The target is a retrotransposon Copia-like N-terminal domain-containing protein from the fungus Paxillus, and the sequence shown may be just one domain of it.

Target sequence: MSTRKSCDAHYKIPKLDASGKNWSSWKARLEVTLTGRKLLSYLHGMKPMPIDPTVGKLPAWVPTTPAEIAEVADYKKNLKGWTEKNALVQEQITTAIPDSLFICLA

The site is a mostly greasy groove. Helices supply Trp23, Trp26, Lys27, Leu30, Leu43, Val89, Ile93, Leu101, Cys104 and Leu105, and a loop from Leu16 to Lys21 forms one edge. The binder is a 79-residue minibinder that meets this surface mainly with its first two helices.

Starting design: GKSKLEKLGIPIVRIAKEAKSIEDQKLLLDIFSNAIKSKYPGLKFRIELYEDKKTGKPRFKFRISYDKKRSETFEFDVN

Backbone model:
Amino acid sequence: MSTRKSCDAHYKIPKLDASGKNWSSWKARLEVTLTGRKLLSYLHGMKPMPIDPTVGKLPAWVPTTPAEIAEVADYKKNLKGWTEKNALVQEQITTAIPDSLFICLA
Amino acid sequence: GKSKLEKLGIPIVRIAKEAKSIEDQKLLLDIFSNAIKSKYPGLKFRIELYEDKKTGKPRFKFRISYDKKRSETFEFDVN
Repeated sequence: MSTRKSCDAHYKIPKLDASGKNWSSWKARLEVTLTGRKLLSYLHGMKPMPIDPTVGKLPAWVPTTPAEIAEVADYKKNLKGWTEKNALVQEQITTAIPDSLFICLA
Repeated sequence: GKSKLEKLGIPIVRIAKEAKSIEDQKLLLDIFSNAIKSKYPGLKFRIELYEDKKTGKPRFKFRISYDKKRSETFEFDVN
């Protein structure tokens, strides 16, 4: 889904109560919603950040072989996808947490 | 007056105490940490488990910081 639907009733879950008393139902609703969006694994940390192929290389290293070029290209694509999915999870959560919890930082 | 980090951490810990399991408490702390970092990327969060020396029971240590000098730590029971 390329367009964010933060106001969309299809993905809306009730706000977490500032007291926390609805935590169990809130968590269940969040998990069901994320499951339907195929994002649940990103909530539980089962999708780690892709590994940068330049780690352990000299700073001036560049890919030269077809295999190295493909590895760097795959990493860039996978990182973009991972970043987008994590952003969607964070947005889902942020819209479901009351703003009153953040007001002290404003 | 309480610091901004203390004011932030108090309601997070209050909500975490409502979770009925260690897994839910950890998930809740992670959820809040990540949501806050998305708005305030300079904030750092640390979640640790340790054993209370007086009771032998497990406890959370939850630390919110900008740096070594501007930080707040909260400690509460594992459920």

Each step makes two edits to the current lead, which at first is this starting design. An edited design replaces the lead only if it is predicted to bind better. Structures and outcomes alike are computed, not measured: a model predicts each interface and judges it, so real binding remains unknown.

## Step 1: I15L/F32Y

Q: Pick the right word for the I15L/F32Y variant's binding: stronger or weaker?

A: Weaker, by a wide margin, the model predicts, so the lead stays. Binder Ile15, on helix 1, packs against target Leu16, Ala18, Gly20 and Leu101. Leu15 only grazes the loop at Asp17 to Gly20. On helix 2, Tyr32 keeps all of Phe32's contacts: Leu16, Ile97 and Leu101. Leucine's different branching may fit this spot less well, though the pair was tested together.

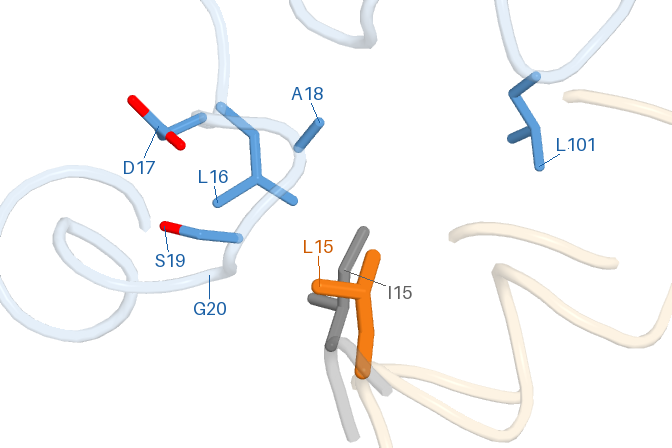
Close-up of I15L near target Leu16, Ala18, Gly20 and Leu101, with the old side chain in gray, the new one in orange and the target in blue. Throughout, dashed lines are the polar contacts of just the one model drawn; the text counts only contacts that most of the models share.

## Step 2: K7M/D24M

Q: Does K7M/D24M weaken or strengthen binding to the target?

A: It weakens it greatly, by prediction, and the lead is unchanged. In the lead, Lys7 on helix 1 rests on target Cys104, while Asp24 on helix 2 touches Trp23 and Lys27 and forms a salt bridge with Lys27. The model finds no reliable placement for the variant. Methionine has no charge to offer Lys27, which may be part of the problem.

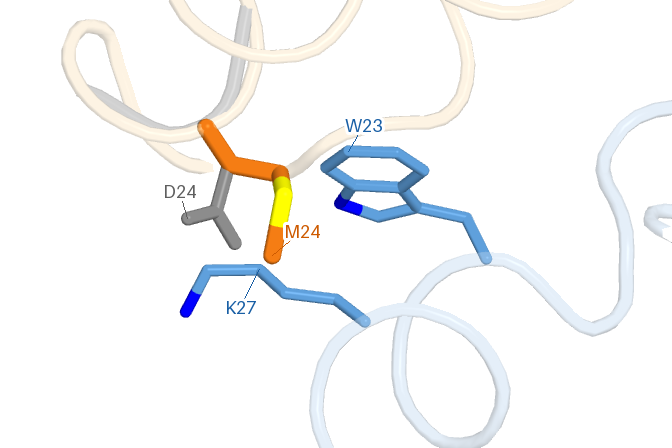
Close-up of D24M beside target Trp23 and Lys27, with the variant laid onto the earlier design's pose.

## Step 3: R14W/D24S

Q: Does R14W/D24S compromise binding relative to the current lead?

A: Yes, severely, according to the prediction; the lead holds. Arg14, on helix 1, makes only light contact with target Ala18 and Ser19. Asp24 again brings its salt bridge to Lys27. With Trp14 and Ser24 the predicted complex has no dependable arrangement. Serine is small and neutral, so it cannot replace that charge pairing, but Trp14's share of the loss is unknown.

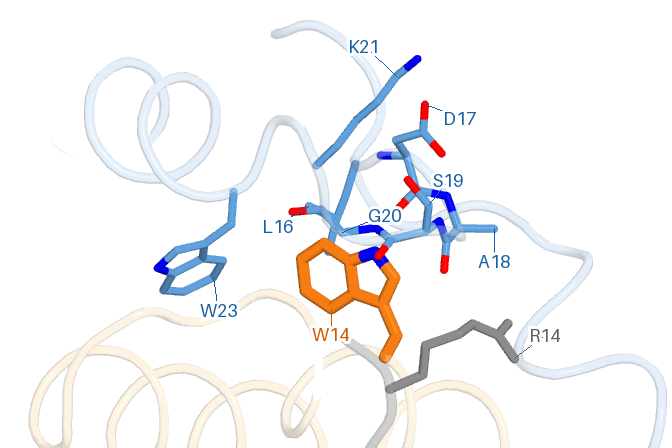
Close-up of R14W near the target loop from Leu16 to Lys21 and Trp23, with the variant laid onto the earlier design's pose.

## Step 4: D24E/L27M

Q: Gain, loss or no change from D24E/L27M?

A: A loss in predicted binding, and the lead stays put. Glu24 hydrogen-bonds to target Trp23 and still touches Lys27, but the salt bridge is gone. Met27, one turn along helix 2, keeps Leu27's contacts with Lys27 and Leu43 and adds Trp23 and His44. The extra contacts may not repay the lost charge pairing.

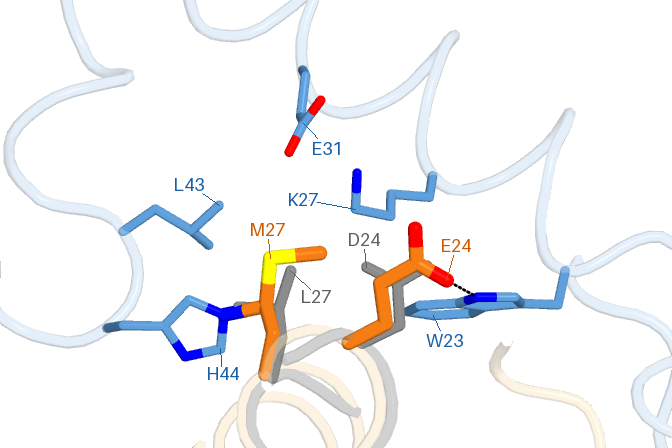
Close-up of D24E and L27M near target Trp23, Lys27, Leu43 and His44.

## Step 5: D24E/I36A

Q: If you have time, could you check for me whether D24E/I36A gives the target a stronger partner than the current lead?

A: No, a weaker one, the model expects, so nothing is carried forward. Glu24 hydrogen-bonds to target Trp23 and touches Lys27, once more without the salt bridge. Farther along helix 2, Ala36 still reaches Phe102, as Ile36 does. Ala19 also loses Trp23. Alanine offers less greasy surface than isoleucine, so either edit could contribute.

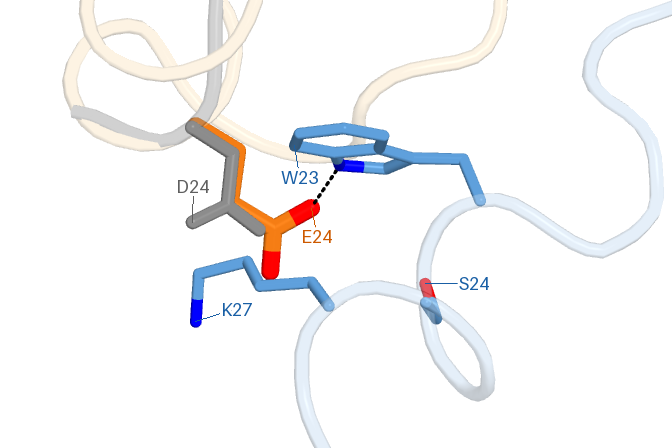
Close-up of D24E near target Trp23, Ser24 and Lys27.

## Step 6: R14M/D24T

Q: When you have a moment, I would like to know how the R14M/D24T variant compares with the current lead in its affinity for the target.

A: It falls far short in predicted affinity, and the lead remains. Arg14 only skims Ala18 and Ser19 on the target, whereas Asp24 pairs with Lys27 and touches Trp23. The model cannot place the Met14/Thr24 version with confidence. Threonine is polar but uncharged, so it probably cannot stand in for aspartate here.

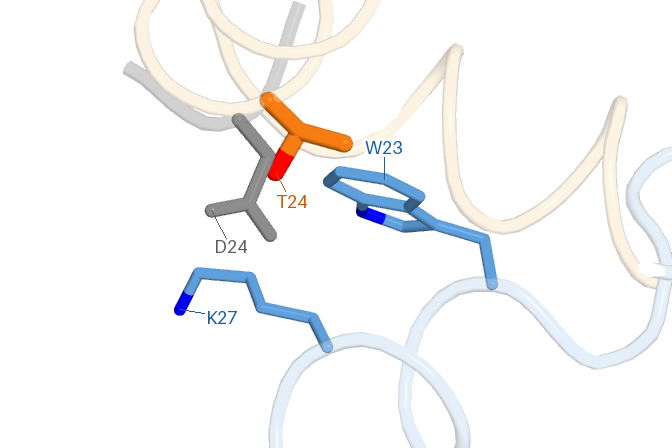
Close-up of D24T beside target Trp23 and Lys27, with the variant laid onto the earlier design's pose.

## Step 7: K39Q/L43I

Q: Is the K39Q/L43I variant's binding stronger or weaker?

A: Weaker, by the model's estimate; the lead is kept. Gln39, near the end of helix 2, still touches target Phe102, as Lys39 does. In the loop beyond, Ile43 loses Leu43's contact with Leu105. Lys7 and Leu8 also come away from Cys104, and Ile31 from Leu43. Less buried greasy surface could explain the drop.

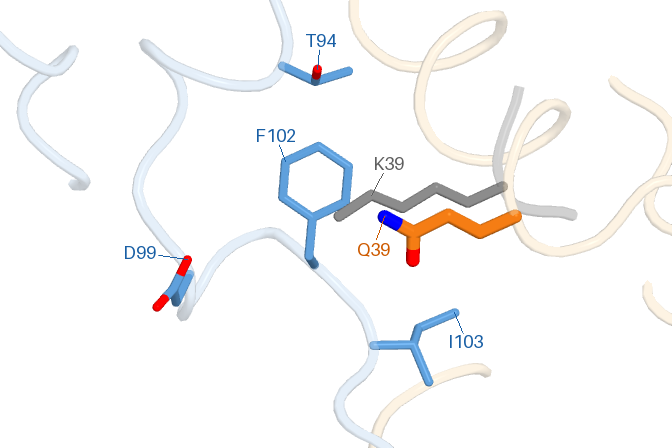
Close-up of K39Q near target Thr94, Asp99, Phe102 and Ile103.

## Step 8: R14P/F32M

Q: Does R14P/F32M weaken or strengthen the binder's hold on the target?

A: It strengthens it, the model predicts, and both edits join the lead. Pro14 packs on target Ser19, which Arg14 only brushed. Met32 keeps Leu101 but gives up Phe32's contacts with Leu16 and Ile97. Elsewhere, Lys4 gains a hydrogen bond to the backbone of Ala106, Pro11 meets Cys104 and Ile12 meets Leu101, while Lys7 and Leu8 lose Cys104. The gain may come from this wider resettling, since contacts at position 32 shrink.

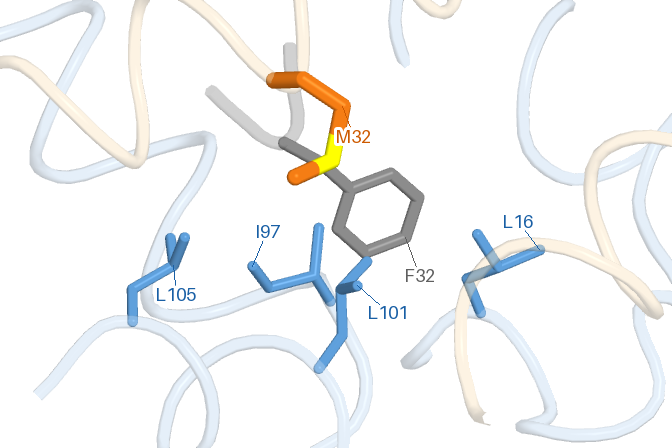
Close-up of F32M near target Leu16, Ile97, Leu101 and Leu105.

## Step 9: I15K/N34D

Q: Does I15K/N34D compromise binding relative to the current lead?

A: Yes, badly, in the model's judgment, so the lead stands. Ile15 now packs on target Leu16 and Trp23. Asn34, on helix 2, hydrogen-bonds to the backbone of Leu43 and rests on Val89. The variant has no trustworthy predicted pose. Putting lysine's charge against greasy neighbors is a likely cost, though N34D may matter too.

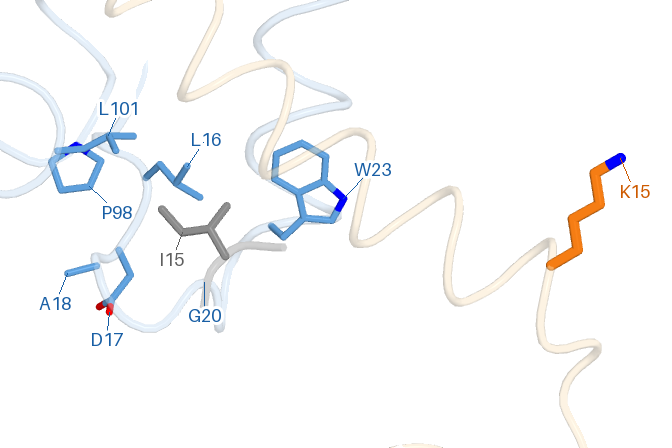
Close-up of I15K near target Leu16, Ala18, Trp23 and Leu101, with the variant laid onto the earlier design's pose.

## Step 10: D24N/L27Q

Q: Would D24N/L27Q bring a gain, a loss or no change?

A: A large predicted loss; the lead is not replaced. Asp24 now has both a hydrogen bond to target Trp23 and the salt bridge to Lys27, and Leu27 packs on the same two residues. With Asn24 and Gln27 the model reaches no convincing pose. Asparagine resembles aspartate in size but lacks its charge, which may be what hurts.

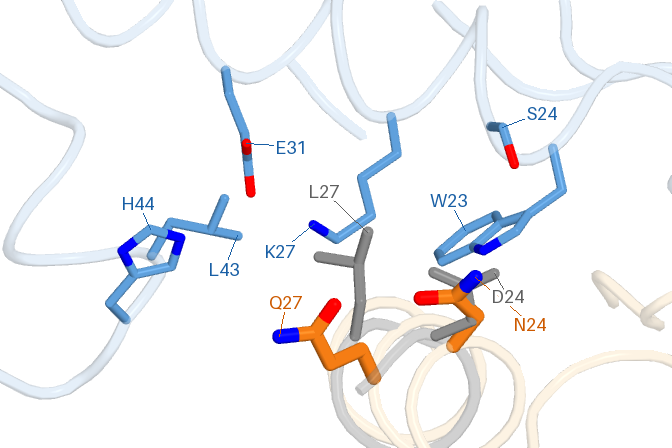
Close-up of D24N and L27Q near target Trp23, Lys27, Leu43 and His44.

## Step 11: K37Q/K39V

Q: Could you check whether K37Q/K39V makes a stronger partner for the target than the current lead?

A: No, a much weaker one, by prediction, and the lead carries on. Lys37 merely skims target Gln90, and Gln37 makes no lasting contact. Lys39 spans Phe102, Leu105 and Ala106, while Val39 keeps only Phe102. Lys4's hydrogen bond to Ala106 disappears as well. Valine is shorter than lysine, so it probably covers less of this end of the site.

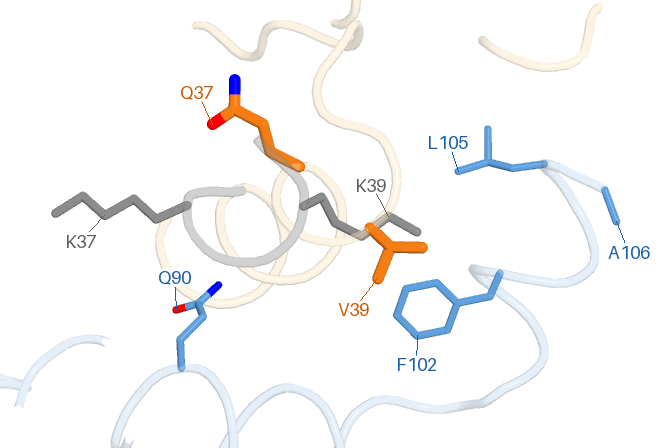
Close-up of K37Q and K39V near target Gln90, Phe102, Leu105 and Ala106.

## Step 12: D24N/N34L

Q: How does the D24N/N34L variant compare with the current lead in its affinity for the target?

A: It is predicted to fall far behind, leaving the lead as it was. The lead's Asp24 pairs with target Lys27, and its Asn34 hydrogen-bonds to the backbone of Leu43. No credible pose emerges for the variant. Neither new side chain can repeat its predecessor's polar role in full: Asn24 has no charge and Leu34 cannot hydrogen-bond.

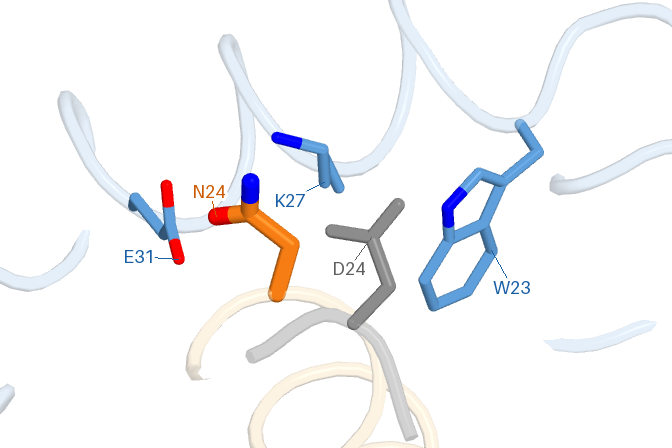
Close-up of D24N near target Trp23, Lys27 and Glu31, with the variant laid onto the earlier design's pose.

## Step 13: E18I/L27A

Q: Which word fits the predicted binding of E18I/L27A: stronger or weaker?

A: Much weaker, so the lead is retained. On helix 1, Glu18 packs on target Gly20 and Trp23, whereas Ile18 reaches Leu16, Ala18, Gly20 and Leu101. Ala27 still touches Trp23 and Lys27. The whole pose shifts, however, and Lys4 loses its hydrogen bond to Ala106. Alanine's smaller bulk may leave helix 2 poorly anchored, but the edits cannot be separated.

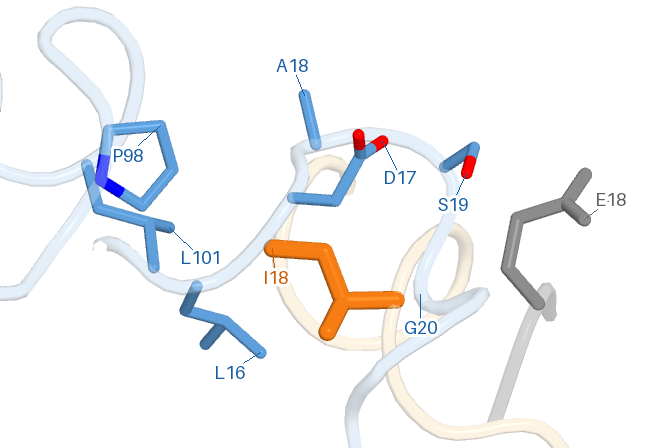
Close-up of E18I near target Leu16, Ala18, Gly20 and Leu101, with the old binder laid onto the new pose.

## Step 14: K4R/I31V

Q: Does K4R/I31V weaken binding to the target, or strengthen it?

A: It strengthens it, by the model's prediction, and the pair is carried forward. Arg4, on helix 1, still packs on target Ala106 but loses the hydrogen bond. Val31, on helix 2, keeps Trp26 and Ile93 while letting go of Trp23 and Leu30. Meanwhile, Glu23 gains a salt bridge to Lys27 and Leu8 meets Leu101. That new charge pairing may help, since contacts at the edited positions thin out.

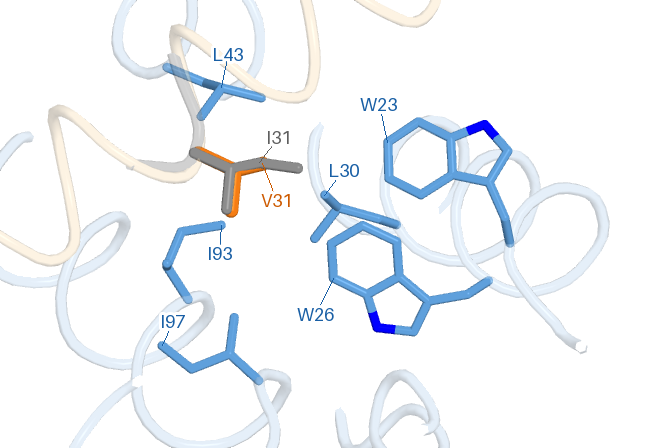
Close-up of I31V near target Trp23, Trp26, Leu30 and Ile93.

## Step 15: E18D/D24E

Q: Is binding compromised by E18D/D24E, relative to the current lead?

A: Yes, heavily, the model predicts; the lead survives. Glu18 touches target Gly20 and Trp23, and Asp24 holds both Trp23 and Lys27. The variant gets no confident placement. Both edits preserve the negative charge, so side-chain length may matter here, although the contacts cannot show which position is responsible.

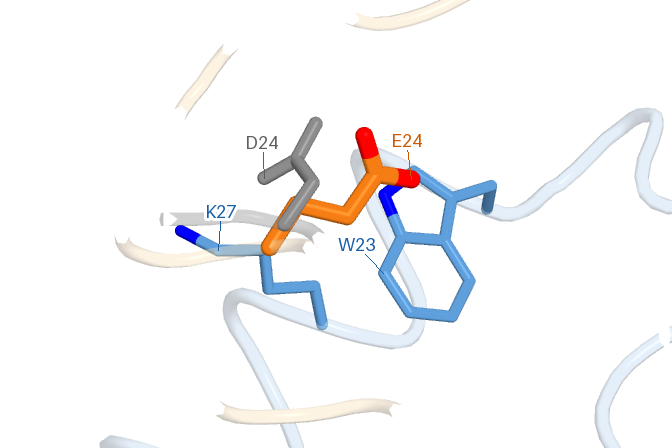
Close-up of D24E beside target Trp23 and Lys27, with the variant laid onto the earlier design's pose.

## Step 16: M32E/A35G

Q: What does M32E/A35G bring: gain, loss or no change?

A: A steep loss in predicted binding, and the lead is untouched. Met32 packs on target Leu101, and its helix 2 neighbor Ala35 lightly touches Ile93, Ile97 and Leu105. The model offers no secure pose with Glu32 and Gly35. A charged glutamate is a poor match for greasy Leu101, a plausible but not isolated cause.

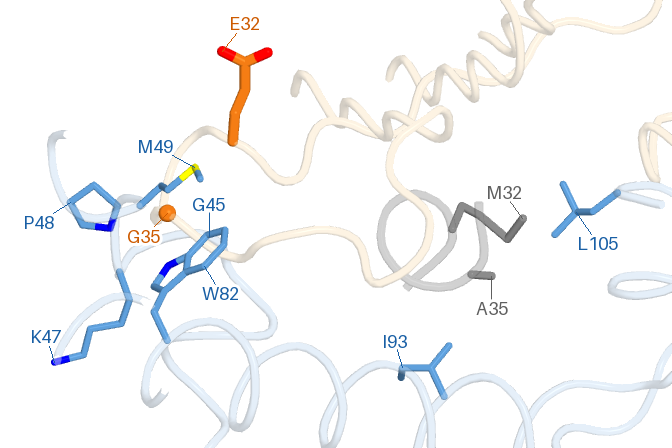
Close-up of M32E and A35G near target Trp82, Ile93 and Leu105, with the variant laid onto the earlier design's pose.

## Step 17: P11L/I64E

Q: Would P11L/I64E give the target a stronger partner than the current lead?

A: Yes, a stronger one, by prediction, and both edits enter the lead. Leu11, on helix 1, keeps Pro11's contacts with target Leu101 and Cys104. Position 64, on strand 2, has no steady contact before or after. Ile15 gains Ala18 and Gly20, while Leu8 loses Leu101 and Glu18 loses Trp23. Leucine generally suits a helix better than proline, which may help, but I64E's part is unresolved.

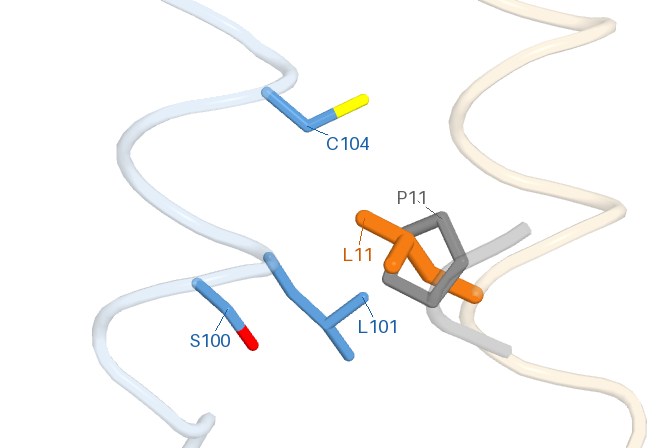
Close-up of P11L near target Ser100, Leu101 and Cys104.

## Step 18: L8F/N34F

Q: How does the L8F/N34F variant measure up to the current lead in affinity for the target?

A: It falls short in the model's prediction, so the lead does not change. Phe8 packs more firmly on target Leu101, Cys104 and Leu105 than Leu8 does. Phe34 spreads over Tyr42, Leu43, Val89, Gln90 and Ile93, but gives up Asn34's hydrogen bond to the backbone of Leu43. That loss may outweigh the added aromatic contact.

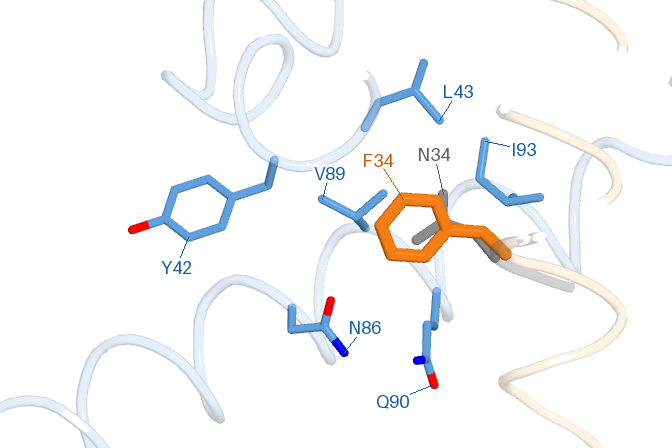
Close-up of N34F near target Tyr42, Leu43, Val89, Gln90 and Ile93.

## The overall best

The best design is the lead from step 17, carrying K4R, P11L, R14P, I31V, F32M and I64E. It is predicted to bind far better than the starting design, with a confident modelled interface.

Final design: GKSRLEKLGILIVPIAKEAKSIEDQKLLLDVMSNAIKSKYPGLKFRIELYEDKKTGKPRFKFRESYDKKRSETFEFDVN

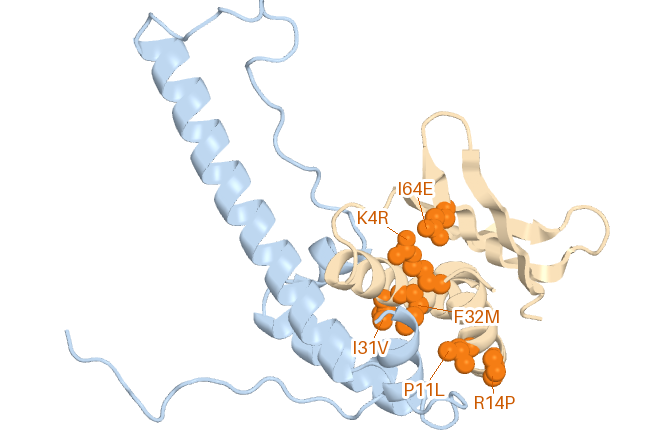
The whole final complex, with the target in pale blue, the binder in pale orange and the side chains that differ from the start as orange spheres.

## What this target wants from a binder

The predictions favor a greasy helix 1 face. Leu11 and Ile12 meet target Leu101, and Ile15 sits among Leu16, Ala18, Gly20 and Trp23. Leucine or lysine at 15 appears only in losing pairs, so isoleucine is the safer choice.

On helix 2, Asp24 looks like the key polar anchor, with its salt bridge to Lys27 and hydrogen bond to Trp23. Glutamate, asparagine, serine, threonine and methionine there all belong to losing pairs. Keep Leu27 beside it, since methionine, glutamine and alanine fare no better, again always in company.

Val31 and Met32 show that less contact at a position can accompany better predicted binding. Position 32 calls for a greasy side chain near Leu101, and glutamate there is best avoided. Asn34 is worth keeping for its hydrogen bond to Leu43's backbone, as aspartate, leucine and phenylalanine all arrive with losses. Lys39, which packs on Leu105 and Ala106, also looks better than glutamine or valine.

Every step paired two edits, so these are leanings rather than isolated effects. The broad pattern is greasy side chains against the groove, a precisely placed negative charge for Lys27, and no unpaired charge facing Leu101.